# Substitutions in an antibody Fv directed at a RelE/ParE family toxin

The target is a type II toxin-antitoxin system RelE/ParE family toxin from Bacteroidota, possibly a single domain of it.

Target sequence (residues carry no prefix): MRYKLIIQPEVFEDIQQGIDWYNSRQKGLGKRFFNAVQHEYKTLRVNPGFQVRYDEVKCLPVKKFPYMIHYYINEESKTVVIMGVINTYLNPSIWEKRTGKIN

Starting Fv (heavy chain H: and light chain L:, each numbered sequentially): VH: EVKLVESGGGLVQPGGSRKLSCAASGFDFDLYWMAWVRQAPGKGPEWVAFILGVSDQTYYADTVTGRFTISRENAKNTLYLEMSSLRSEDTAMYYCARGDFDKFLLRALDYWGQGTSVTVSS VL: DVVMTQTPLSLPVSLGDQASISCRSSQSVQKSKNKRLIHWYLQKPGQSPKLLIYKTSNRFSGVPDRFSGSGSGTDFTLKISRVEAEDLGVYFCSQQREFRATFGGGTKLEIK

Every structure and binding call here comes from prediction, and none has been measured.

## Step 1: H:L31Y + H:F101V + H:F104Y

In CDR-H1, H:L31 rests against Q38. In CDR-H3, H:F101 lies against K31, and H:F104 meets the helical residues F12, I19 and F34.

The predicted binding call for the trio is a gain, and it becomes the baseline. H:Y31 adds N35, and H:V101 adds F34. H:Y104 keeps F12 and F34 and trades I19 for I15, and both it and H:D102 gain backbone hydrogen bonds to Q16. The loop may seat better with a smaller residue at H:101, but the credit is shared.

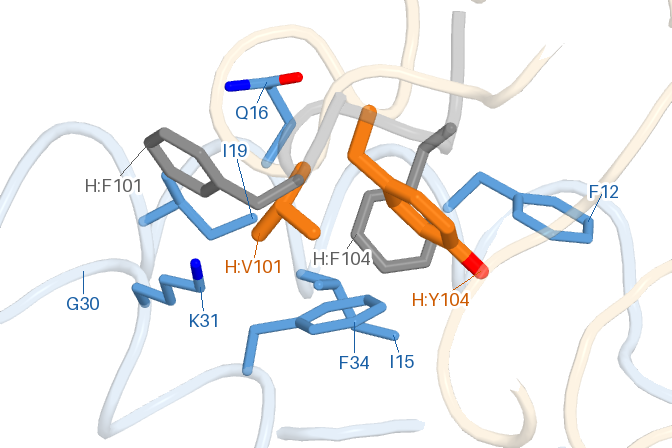
H:F104Y and H:F101V near F12, I15, Q16, K31 and F34, with old side chains gray, new ones orange and target residues blue. Dashes in these pictures mark polar contacts in a single prediction; the description keeps to bonds found in a majority of the models.

## Step 2: H:V54L + H:D56L

Both sit in CDR-H2. H:V54 contacts Q38, Y41 and K42, and its backbone hydrogen-bonds to R45. H:D56 forms a salt bridge with R45 and a main-chain hydrogen bond with L5.

The pair is predicted to be strongly unfavorable for binding and is dropped. The complex cannot be modelled reliably, so there are no new contacts to read. Leucine cannot replace the charge facing R45, which is one plausible cause.

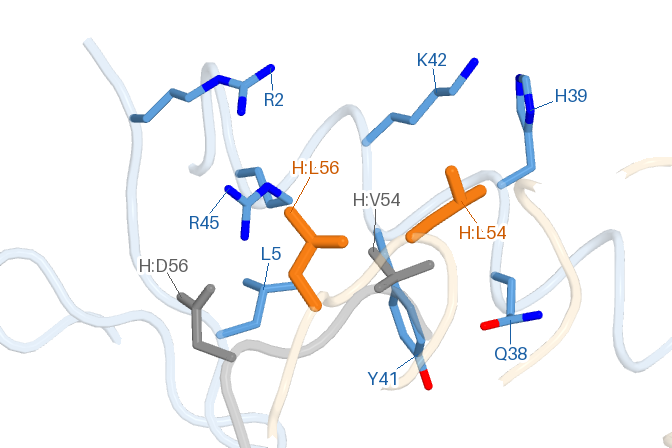
H:V54L and H:D56L with L5, Q38, Y41, K42 and R45.

## Step 3: H:S55F + H:V101I + H:D102A

H:S55 lies against the strand residues L5 and I7 and hydrogen-bonds to the L5 backbone. H:V101 touches K31 and F34, while H:D102 bonds to N23 and, through its backbone, Q16.

These substitutions make predicted binding much weaker, and the baseline stays. H:F55 reaches Y41 but forfeits the L5 hydrogen bond, H:I101 keeps only F34, and H:A102 merely grazes Q16. The H:D30 salt bridge to K42 also goes. Extra hydrophobic surface seems a poor exchange for these polar links.

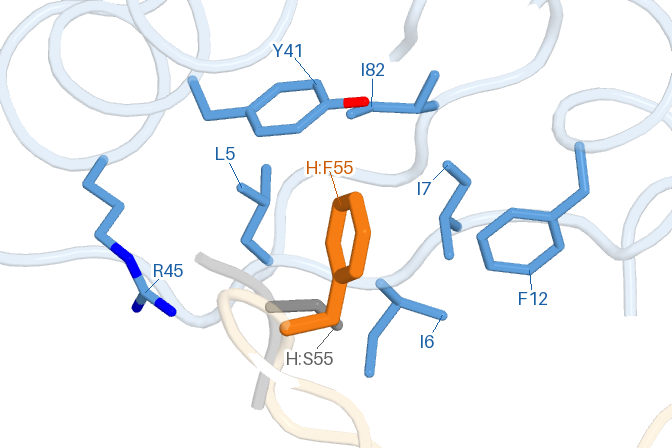
H:S55F among L5, I6, I7, Y41 and R45.

## Step 4: H:V54D + H:Q57W

H:V54 sits against Q38, Y41 and K42. H:Q57 runs along I6 and I7 and hydrogen-bonds to the I7 backbone.

The computed call is a large loss, so neither is kept. No dependable binding geometry emerges. Despite the positive charges nearby, aspartate may be costly to bury beside Y41, and tryptophan may be too bulky to follow the strand.

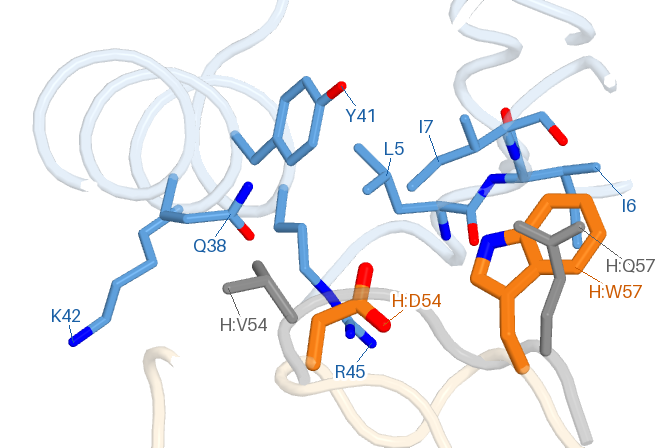
H:Q57W and H:V54D, laid onto the earlier design's pose, near I6, I7, Y41, K42 and R45.

## Step 5: H:D102E + H:K103A

H:D102 hydrogen-bonds to N23 and, through its backbone, Q16. Its neighbor H:K103 only brushes Q16.

This pair is predicted to be strongly favorable for binding and becomes the baseline. Locally little changes: H:E102 makes the same bonds, and H:A103 still skims Q16. Elsewhere, H:Y31 gains H39 and K42, and H:V54 gains side-chain contact with R45. Glutamate may reach N23 more comfortably, or shedding a lysine may help near K31, but the contacts do not explain the size of the effect.

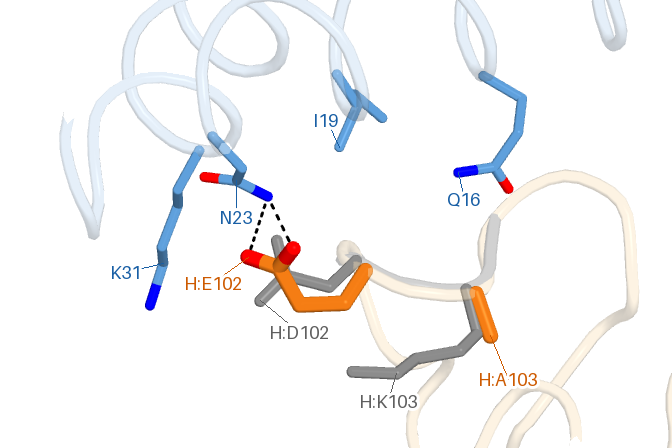
H:D102E and H:K103A beside Q16, I19, N23 and K31.

## Step 6: H:S55G + H:Y59I

H:S55 holds its hydrogen bond and contacts along the strand. H:Y59, further along CDR-H2, just grazes F12.

The substitutions make modelled binding weaker and are set aside. H:G55 has only glancing contact with L5 and R45, and H:I59 has no lasting target contact. H:D56 picks up K4 and a main-chain bond to L5, but this apparently does not make up for the serine's fit or the lost tyrosine.

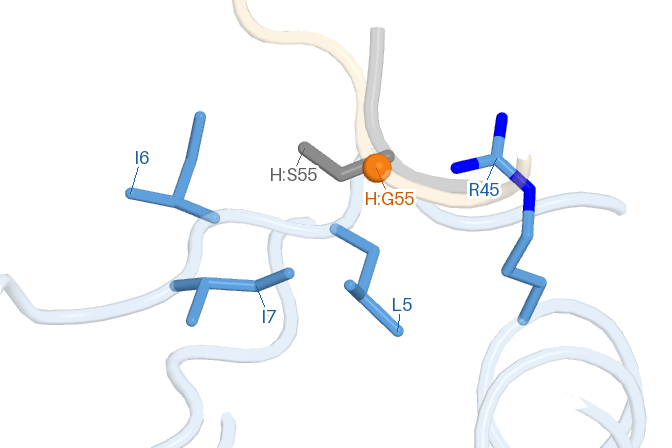
H:S55G next to L5, I6, I7 and R45.

## Step 7: H:Y31F + H:S55R

H:Y31 spans N35, Q38, H39 and K42 along a helix, and H:S55 nestles against L5 and I7.

The predicted call is a large loss, and the baseline holds. The Fv can no longer be placed with confidence. I suspect the arginine, which puts bulk and positive charge near R45, although the missing tyrosine hydroxyl could also matter.

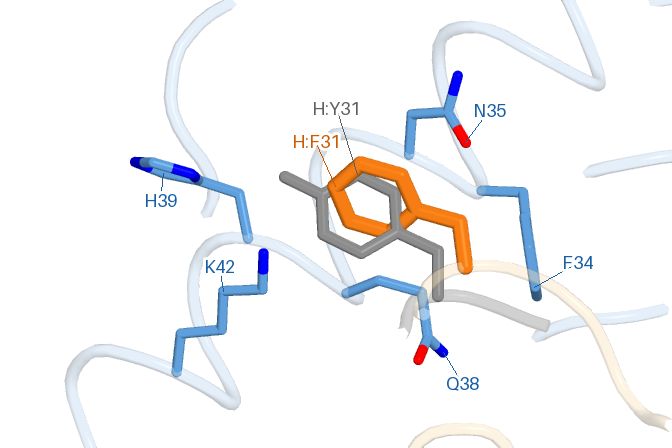
H:Y31F alongside F34, N35, Q38, H39 and K42.

## Step 8: H:Q57L + H:L105W

H:Q57 contacts I6 and I7 and bonds to the I7 backbone. In CDR-H3, H:L105 lies across F12, E13 and Q16, with a backbone hydrogen bond to Q16.

The combination is predicted to be very unfavorable for binding and is discarded. The modelled complex is too uncertain to inspect. Leucine lacks glutamine's hydrogen-bonding amide, and tryptophan could crowd the helix.

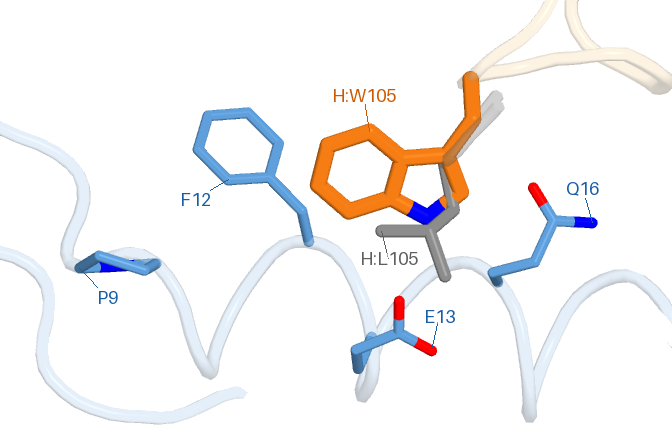
H:L105W near P9, F12, E13 and Q16.

## Step 9: H:Y31L + H:Y59F

H:Y31 covers N35, Q38, H39 and K42, whereas H:Y59 has only marginal contact with F12.

Restoring the leucine alongside H:Y59F makes predicted binding weaker, so both tyrosines stay. H:L31 keeps the other contacts but falls short of K42, and H:F59 loses touch with the target. This fits tyrosine's reach being useful at H:31, though H:59 may contribute.

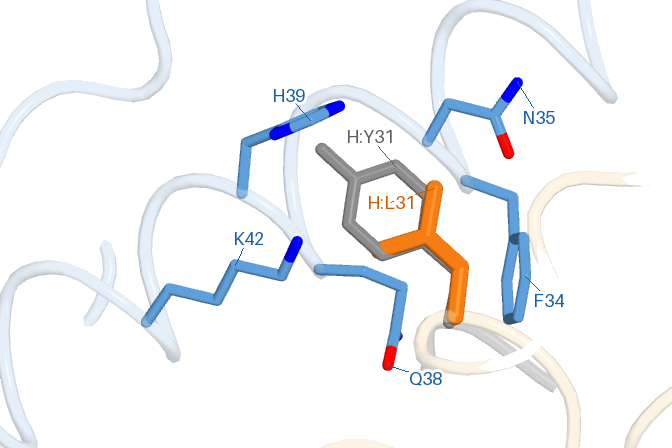
H:Y31L facing F34, N35, Q38, H39 and K42.

## Step 10: H:V54Y + L:F99I

H:V54 now contacts Y41, K42 and R45, retaining its backbone bond to R45. L:F99, in CDR-L3, leans on F12.

The computed call is a loss, leaving the baseline unchanged. H:Y54 keeps valine's contacts and adds Q38, but H:Y31 loses H39 and K42, and the H:D30 salt bridge breaks. L:I99 no longer holds F12. The new ring probably displaces CDR-H1 while F12 loses an aromatic partner.

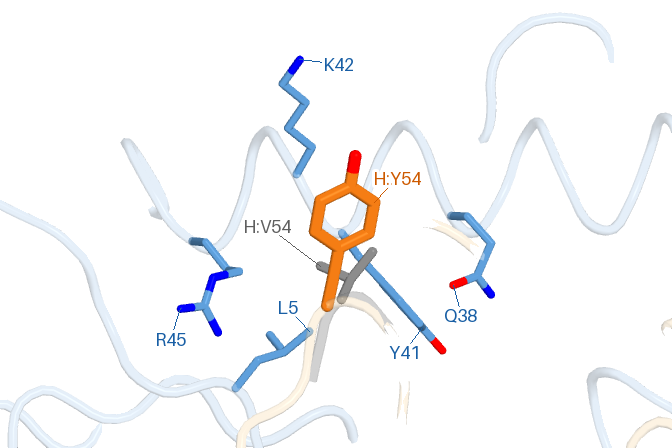
H:V54Y among L5, Q38, Y41, K42 and R45.

## Step 11: H:V101Q + H:E102D + L:R36T

H:V101 touches K31 and F34, and H:E102 bonds to Q16 and N23. L:R36, in CDR-L1, makes no persistent target contact.

The set is predicted to be unfavorable for binding and is not kept. H:Q101 retains F34 and trades K31 for a hydrogen bond to N35. H:D102 keeps N23 and touches K31 but loses Q16, while L:T36 stays clear. An H:Y32 hydrogen bond to K31 also disappears, suggesting that CDR-H3 and its neighbors sit less well.

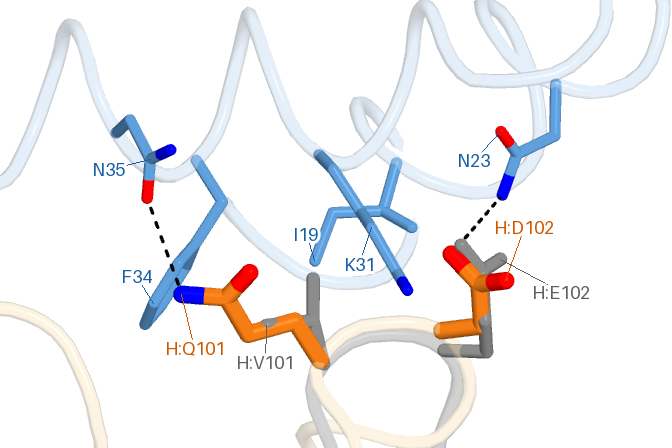
H:E102D and H:V101Q near N23, K31, F34 and N35.

## Step 12: H:L52V + L:K35Q

H:L52, in CDR-H2, rests on F12. L:K35, in CDR-L1, has no regular partner on the target.

These substitutions make predicted binding stronger and form the new baseline. H:V52 still touches F12, and L:Q35 lightly meets Q16 and D20. H:W33 gains F12 and H:Y31 gains F34, although H:Y32 loses its bond to K31. The shorter valine may let the heavy chain settle closer around the target's phenylalanines, but its effect is not separated from the glutamine's.

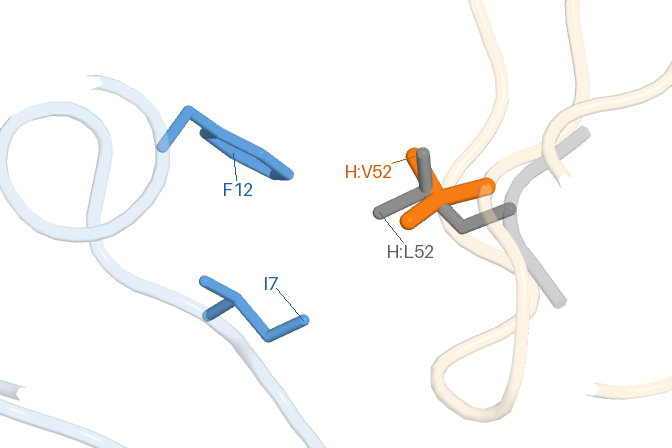
H:L52V beside I7 and F12.

## Step 13: H:Y32W + H:L105V

H:Y32, in CDR-H1, contacts F34. H:L105 covers F12, E13 and Q16.

The predicted call is a loss, and both are dropped. H:V105 preserves leucine's contacts, including the backbone bond, while H:W32 moves from F34 to K31. H:Y31 also loses F34, H:D30 loosens against K42, and the H:D56 salt bridge to R45 breaks. That pattern points toward the tryptophan, though valine may also fill its site less well.

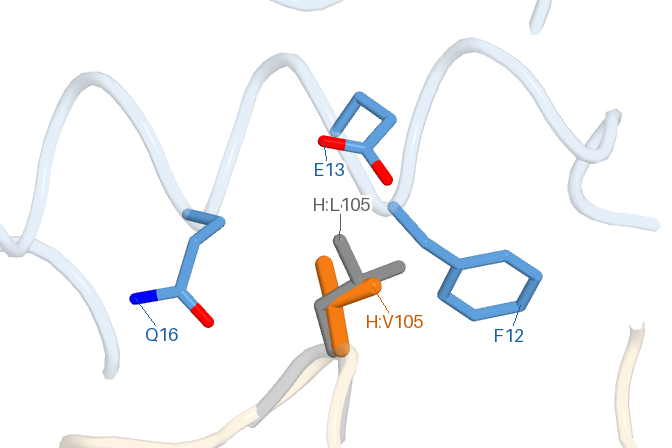
H:L105V against F12, E13 and Q16.

## Step 14: H:Y31G + L:K55I

H:Y31 lies along F34, N35, Q38 and K42. L:K55, in CDR-L2, forms a salt bridge with D20.

The pair is computed to be strongly unfavorable for binding, so the baseline stands. H:G31 only skims F34 and Q38, and L:I55 offers D20 nothing. H:D28 replaces H:D30 as the partner of K42, and H:D56 releases R45. Removing a broad contact and a charge pair together probably explains the drop.

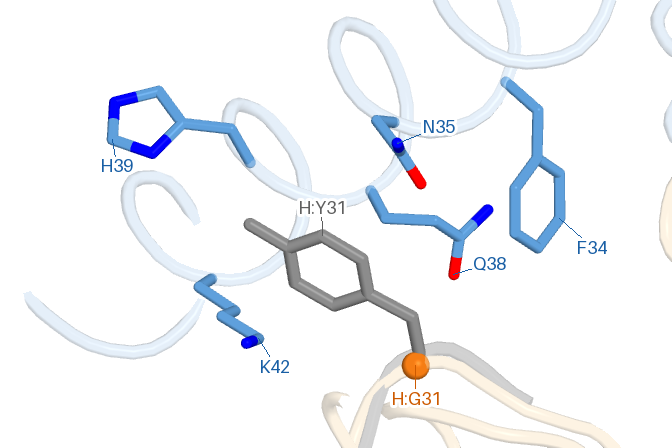
H:Y31G opposite F34, N35, Q38, H39 and K42.

## Step 15: H:D56E + L:T56V + L:R100K

H:D56 pairs with R45. Neither L:T56 in CDR-L2 nor L:R100 in CDR-L3 consistently touches the target.

The substitutions make predicted binding essentially no different and are not carried forward. H:E56 keeps the salt bridge, and both light-chain positions remain out of contact. The flexible arginine seems to accept either length of acid.

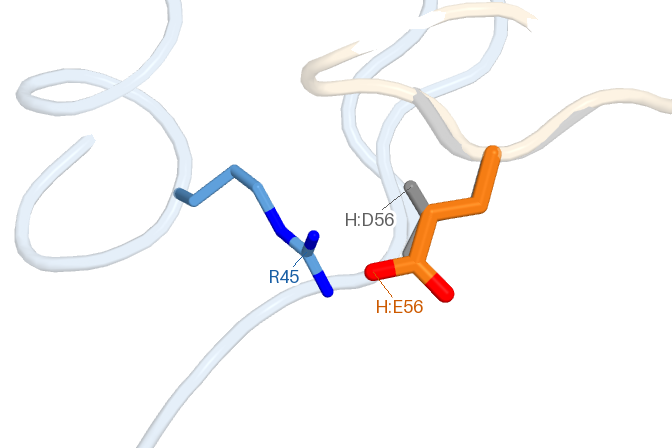
H:D56E with R45.

## Step 16: H:V101Q + H:E102N

H:V101 contacts K31 and F34, and H:E102 hydrogen-bonds to N23 and, through its backbone, Q16.

The modelled call is a loss, and the baseline is retained. H:N102 keeps both bonds, while H:Q101 again exchanges K31 for N35. Glutamine's presence here and in step 11 suggests that valine suits this spot better, but both steps also remove the glutamate.

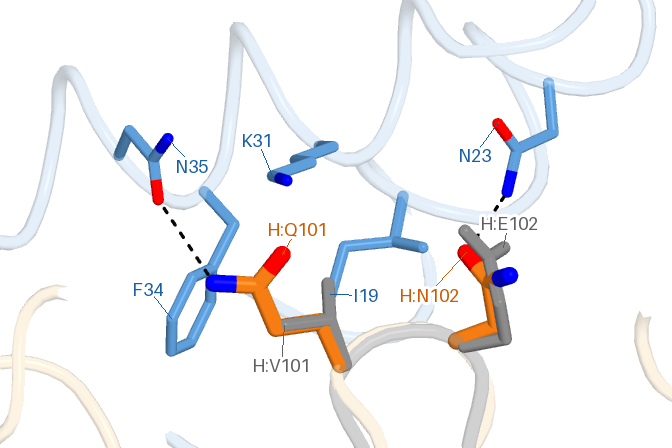
H:E102N and H:V101Q near N23, K31, F34 and N35.

## The resulting Fv

The best design is the step 12 baseline, H:L31Y + H:L52V + H:F101V + H:D102E + H:K103A + H:F104Y + L:K35Q. Its interface is confidently modelled, and its predicted binding is much stronger than the starting Fv's.

Final sequence: VH: EVKLVESGGGLVQPGGSRKLSCAASGFDFDYYWMAWVRQAPGKGPEWVAFIVGVSDQTYYADTVTGRFTISRENAKNTLYLEMSSLRSEDTAMYYCARGDVEAYLLRALDYWGQGTSVTVSS VL: DVVMTQTPLSLPVSLGDQASISCRSSQSVQKSKNQRLIHWYLQKPGQSPKLLIYKTSNRFSGVPDRFSGSGSGTDFTLKISRVEAEDLGVYFCSQQREFRATFGGGTKLEIK

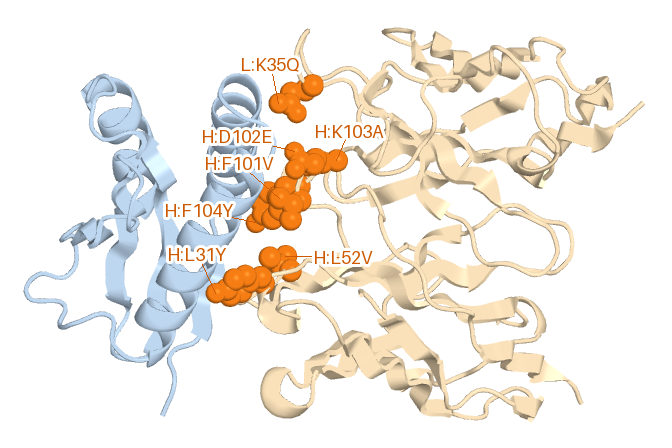
The whole final complex, target pale blue and binder pale orange, with side chains that differ from the start as orange spheres.

## What this target wants from a binder

The predictions favor hydrophobic cover for F12 and F34. H:W33, H:V52, H:L105 and L:F99 surround F12, while H:Y31, H:Y32 and H:V101 meet F34, and H:Y104 bridges the two. Tyrosine is preferred at H:31, where it extends along the helix to K42, and compact valines at H:52, H:54 and H:101.

Along the L5 to I7 strand, they favor small serine at H:55 and hydrogen-bonding glutamine at H:57. Glutamate at H:102 serves N23, with alanine beside it, and CDR-H3 backbone bonds hold Q16. Complementary charges complete the interface: H:D30 with K42, either acid at H:56 with R45, L:K31 with E13, and L:K55 with D20.

Because substitutions always came in groups, individual preferences remain inferences. Taken together, the predictions argue against adding bulk at H:54, H:55 or H:57, placing tryptophan at H:32 or H:105, shrinking H:Y31, or trading salt bridges and hydrogen bonds for hydrophobic side chains.